# Designing a minibinder against an Actinomycetes fumarate reductase

The site on this fumarate reductase from Actinomycetes posed a problem of mixed chemistry. Its strands and loops placed phenylalanines and a valine among histidines, carboxylates and arginines, so a binder had to cover the nonpolar groups while accommodating the polar ones beside them.

Target sequence, possibly one domain of the enzyme: MVATSTHFTSEKAPCGRLRDGEHHREDDGDGFIVDHVDYACGCRRSRHEFHDGSVRIRVVRHDGKVLSDEHSADHEA

Starting minibinder, 88 residues: SLTIEGRFLDARMRRLRLRLPDREVFIYLSARYAAPSGRLSVEAANDPRLPPGTLVRVTFSASEADRFESKSATYYEARGIDRIEVLQ

Every structure and effect on binding described here was computed, not measured. Each design was built from and compared with the template, meaning the best design up to that point.

Design 1. The substitutions were R14W and Y75F. The binder's loop residue R14 rested on target M1, while its strand residue Y75 lay against target F32, F50 and H51, hydrogen-bonding to the backbone and side chain of H51. This design was predicted to bind more weakly than the template. No reliable pose emerged. Phenylalanine lacks tyrosine's hydroxyl, which may have mattered, but R14W could equally have been responsible.

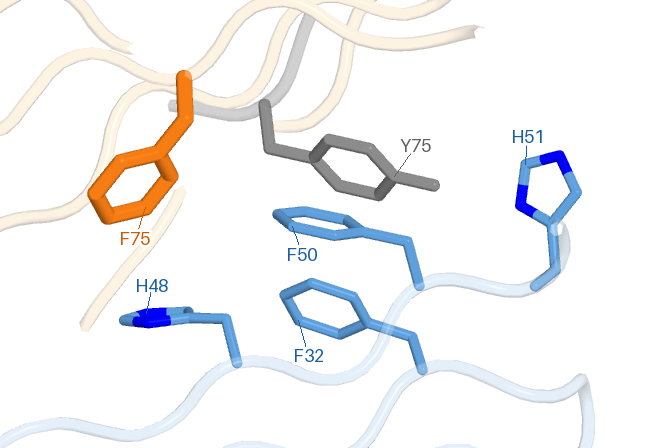
Binder Y75F, with the old side chain in gray, the new one in orange, and target F32, H48, F50 and H51 in blue. Each close-up shows one of several predicted models, with close polar atoms joined by dashes; some don't hold up in repeat predictions, and the text doesn't count them.

Design 2. R14V and Y75Q changed the same binder residues, beside target M1 and the target's aromatic patch respectively. Per the model, the pair probably impaired recognition severely. The binder could not be placed with confidence. Polar glutamine may have been a poor cover for two phenylalanines, although its effect was not isolated.

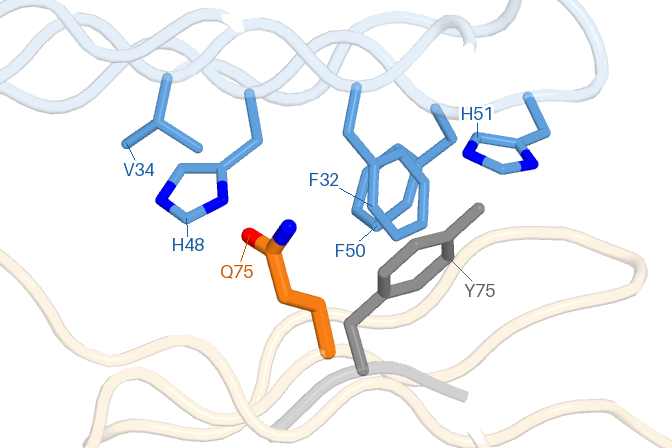
Binder Y75Q near target F32, V34, H48, F50 and H51.

Design 3. R12K altered a strand arginine salt-bridged to target D30, and K71S a loop lysine that touched target A73 and made a backbone hydrogen bond to target D52. The bottom line was essentially unchanged predicted binding, and the template was retained. Binder K12 touched target D30 without the salt bridge, and binder S71 hydrogen-bonded to target D52, to which binder S72 lost its backbone bond. Neither lost interaction seemed essential here.

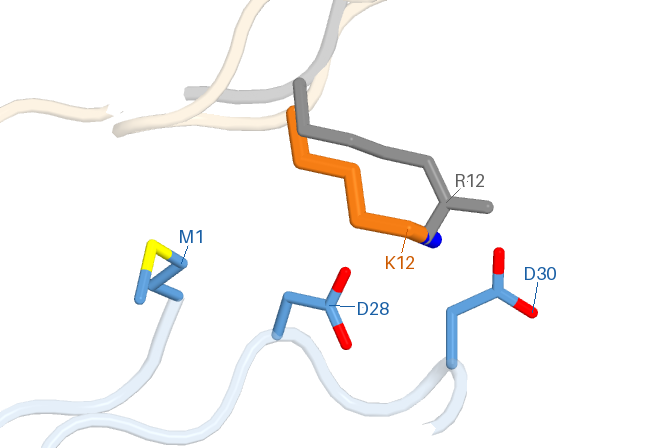
Binder R12K near target M1, D28 and D30.

Design 4. Y28E replaced a strand tyrosine that covered target F32 and V34 and hydrogen-bonded to target H48, while Y33E changed a loop residue with no stable contact. With both introduced, predicted affinity fell sharply. The pose was uncertain, but exchanging a ring for a charge against nonpolar side chains was a plausible cause.

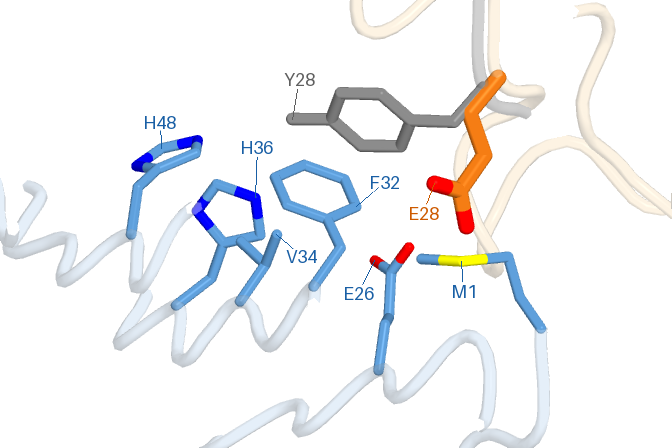
Binder Y28E laid onto the template's pose, near target F32, V34, H36 and H48.

Design 5. F68L and Y75W resized two strand aromatics. Binder F68 lay against target H48, F50 and R56, and binder Y75 against target F32, F50 and H51. This design was expected to bind far more weakly than the template. It had no dependable pose. Shrinking one side chain while enlarging the other may have spoiled their joint fit around target F50.

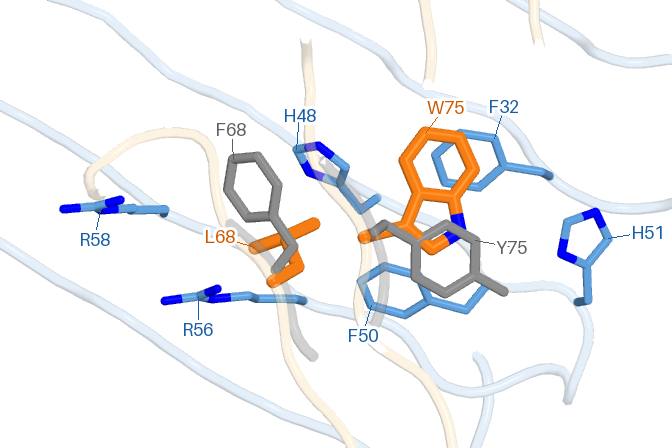
Binder Y75W and F68L laid onto the template's pose, near target F32, H48, F50, H51 and R56.

Design 6. M13G in a loop and D66E in a strand changed residues that had no lasting contact with the target. Per the model, they probably enhanced recognition, and this design became the template. Binder G13 only grazed target M1, binder E66 found no steady partner, and binder S72 lost its backbone bond to target D52. These contacts did not explain the gain.

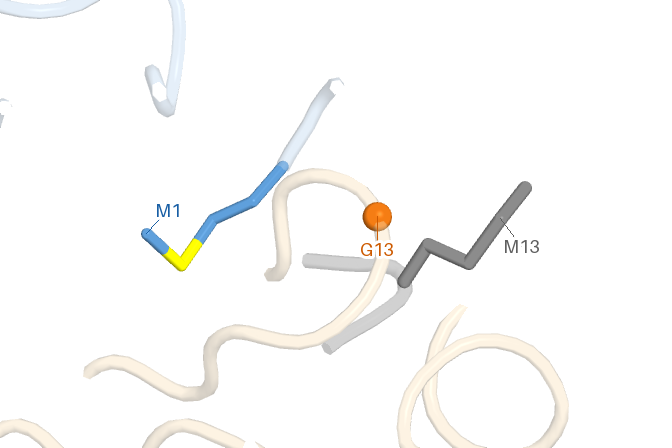
Binder M13G near target M1.

Design 7. R32H accompanied Y75L, which replaced the tyrosine on the target's aromatic patch. The binder's loop residue R32 touched target H24 and H36, hydrogen-bonding to the latter, but sat near the like charge of target R44. On balance, predicted binding was about the same, so the template stayed. The pose shifted: binder H32 hydrogen-bonded to target H36 and D38, and binder L75 covered target F32, H48 and F50. Binder R12 and R15 lost their salt bridges to target D30, while binder R14 reached target E26. The new contacts may have offset the losses.

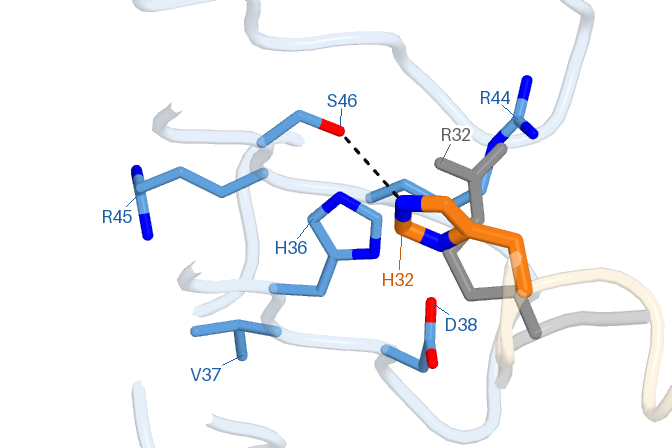
Binder R32H near target H36, D38 and R44, with the old binder laid onto the new pose.

Design 8. F8V, S30D and K71R came together. The binder's strand residue F8 had no stable contact, its loop residue S30 brushed target E26 and H36, and its K71 touched target D52 and made a backbone bond to it. With these introduced, predicted affinity rose greatly, and all three entered the template. Binder R71 kept the backbone bond, while the new aspartate sat near target E26, normally an unfavorable pairing. Binder Y28 traded contact with target V34 for packing and a hydrogen bond with target D28, and binder E77 gained a hydrogen bond to target H48. These indirect changes may have helped, but no single substitution could be credited.

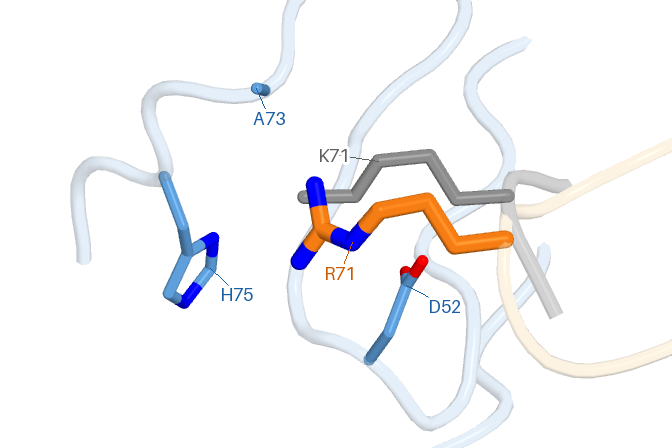
Binder K71R near target D52, A73 and H75.

Design 9. R12K and R32T replaced two arginines. Binder R12 bonded to the backbone of target D28 and paired with target D30, while binder R32 lay on target H24 and H36 and paired with target D38. The model indicated that recognition was probably badly impaired, and it gave no trustworthy pose. Since R12K had been tolerated on an earlier template, suspicion fell on threonine, perhaps too short to reach partners available to arginine or histidine.

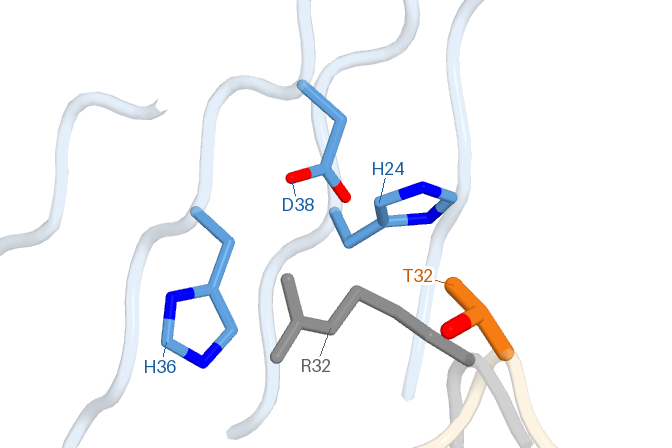
Binder R32T near target H24, H36 and D38.

Design 10. The substitutions were A11T and R15T in strands and S37R in a loop. Of the old residues, only R15 had steady contacts, salt bridges to target D28 and D30. The result was much poorer predicted binding. Binder T15 merely brushed target M1, and the other two made no stable contact. Binder Y28 moved from target D28 to target E26 and V34. The lost salt bridges were conspicuous, but this combination could not show that they caused the decline.

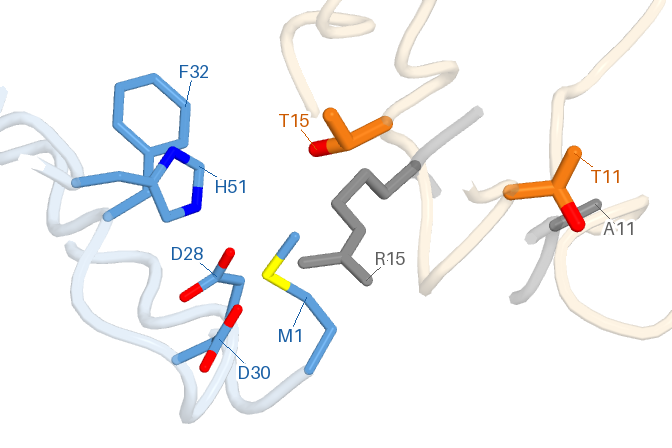
Binder R15T and A11T near target M1, D28, D30, F32 and H51.

Design 11. T3E, A31E and E69R each altered charge. The binder's loop residue A31 made a backbone hydrogen bond to target E26; in its strands, T3 had no stable contact and E69 skimmed target H71. With the three introduced, computed affinity dropped steeply. No pose was reliable, though repulsion between binder E31 and target E26 was one possible cause.

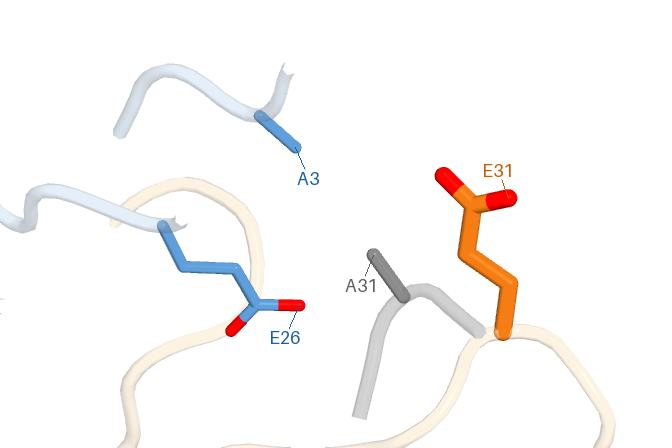
Binder A31E laid onto the template's pose, near target A3 and E26.

Design 12. F26K and E77L in strands joined A45V, at a helix position without steady contact. Binder F26 rested on target H51, and binder E77 hydrogen-bonded to target H36 and H48, close to target E26. This design was predicted to bind far more weakly than the template. Its placement was uncertain. Leucine cannot make glutamate's hydrogen bonds and lysine offers no ring, so either loss may have contributed.

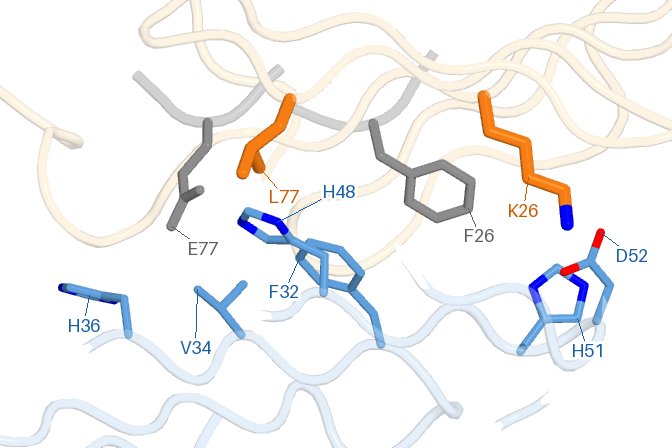
Binder E77L and F26K near target F32, H36, H48 and H51.

Design 13. R15T again removed the arginine paired with target D28 and D30, now alongside A73G, at a strand position with no stable contact. Per the model, this probably enhanced recognition, and both substitutions were carried forward. Binder T15 settled against target M1 and binder F26 gained target F32. Binder Y28 left target D28 to touch target V34 and hydrogen-bond to target H48. Better aromatic packing may have outweighed the lost salt bridges. The contrast with design 10 suggested that the accompanying substitutions mattered.

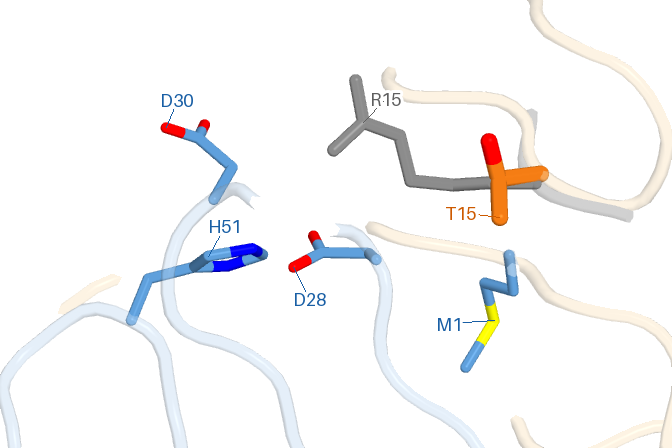
Binder R15T near target M1, D28, D30 and H51.

Design 14. T3V in a strand and P51A in a loop changed residues with no persistent target contact. The bottom line was far poorer predicted binding, with no credible pose. The contacts offered no explanation, although an effect on the binder's own fold was possible.

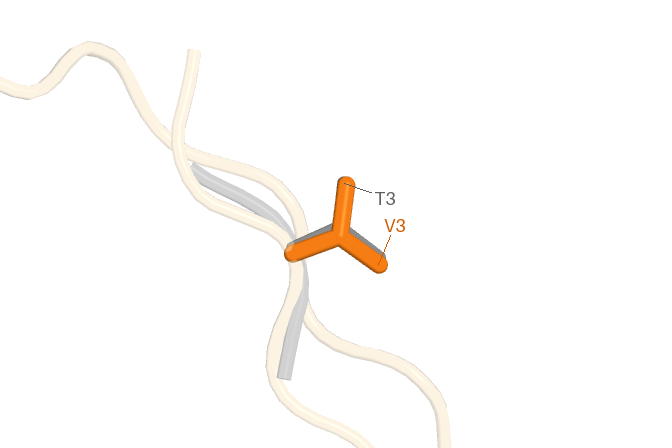
Binder T3V laid onto the template's pose, with no target residue close enough to draw.

Design 15. F26L, A31Y and S70K all altered the interface. Binder F26 covered target F32 and H51, binder A31 made its backbone bond to target E26, and the binder's strand residue S70 touched target F50. With these introduced, expected affinity fell markedly. The model could not place the binder confidently. Enlarging two small residues may have crowded the interface, and leucine may have packed less well than the ring.

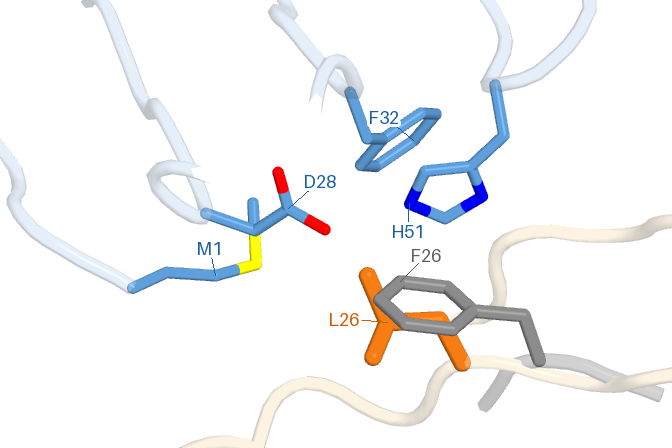
Binder F26L laid onto the template's pose, near target M1, D28, F32 and H51.

Design 16. R17Y, E69K and E77R changed three strand residues. Binder R17 paired with target D30 and hydrogen-bonded to target H51, binder E69 grazed target H71, and binder E77 bonded to target H36 and H48. This design was computed to bind much more weakly than the template. With no reliable pose, disruption of the polar contacts at binder positions 17 and 77 remained only a plausible reason.

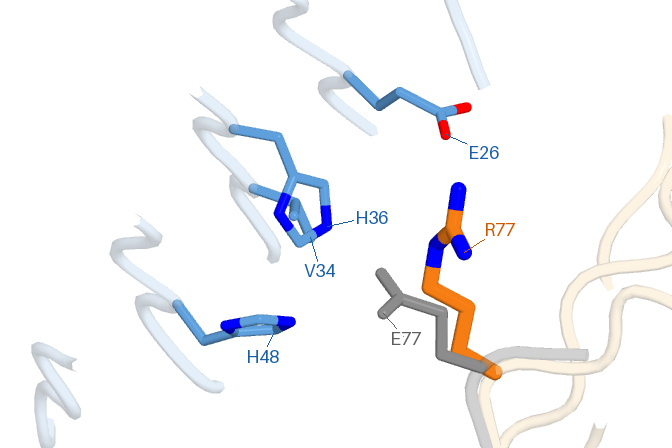
Binder E77R laid onto the template's pose, near target E26, V34, H36 and H48.

The best design overall was design 13, which carried F8V, M13G, R15T, S30D, D66E, K71R and A73G. Its interface was modelled with confidence, and it was predicted to bind far better than the start.

Final sequence: SLTIEGRVLDARGRTLRLRLPDREVFIYLDARYAAPSGRLSVEAANDPRLPPGTLVRVTFSASEAERFESRSGTYYEARGIDRIEVLQ

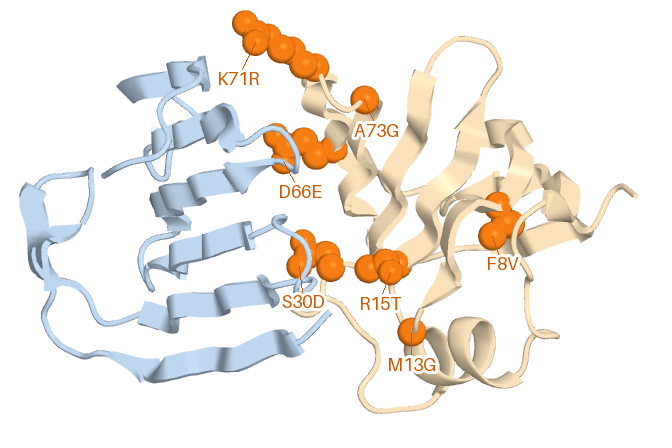
The final complex, with the target in pale blue, the binder in pale orange, and side chains that differ from the start as orange spheres.

For this target, the predictions favored an aromatic core, with binder F26, Y28, F68 and Y75 covering target F32, V34, H48, F50 and H51. Around it they favored matched polar partners: binder E77 with target H36 and H48, binder E66 with target R58, and binder arginines 14, 17 and 32 with target E26, D30 and D38 respectively. Backbone bonds tied binder A31 to target E26, and binder R71 and S72 to target D52. Histidine at binder position 32 and leucine at 75 were tolerated together, and position 15 did not need its salt bridges.

The predictions disfavored designs that put charged or strongly polar side chains in the binder's aromatic core, bulk at positions 31 and 70, threonine at 32, or leucine or arginine at 77. These preferences were inferred from combined substitutions, and even positions without steady target contact could not be assumed free to change.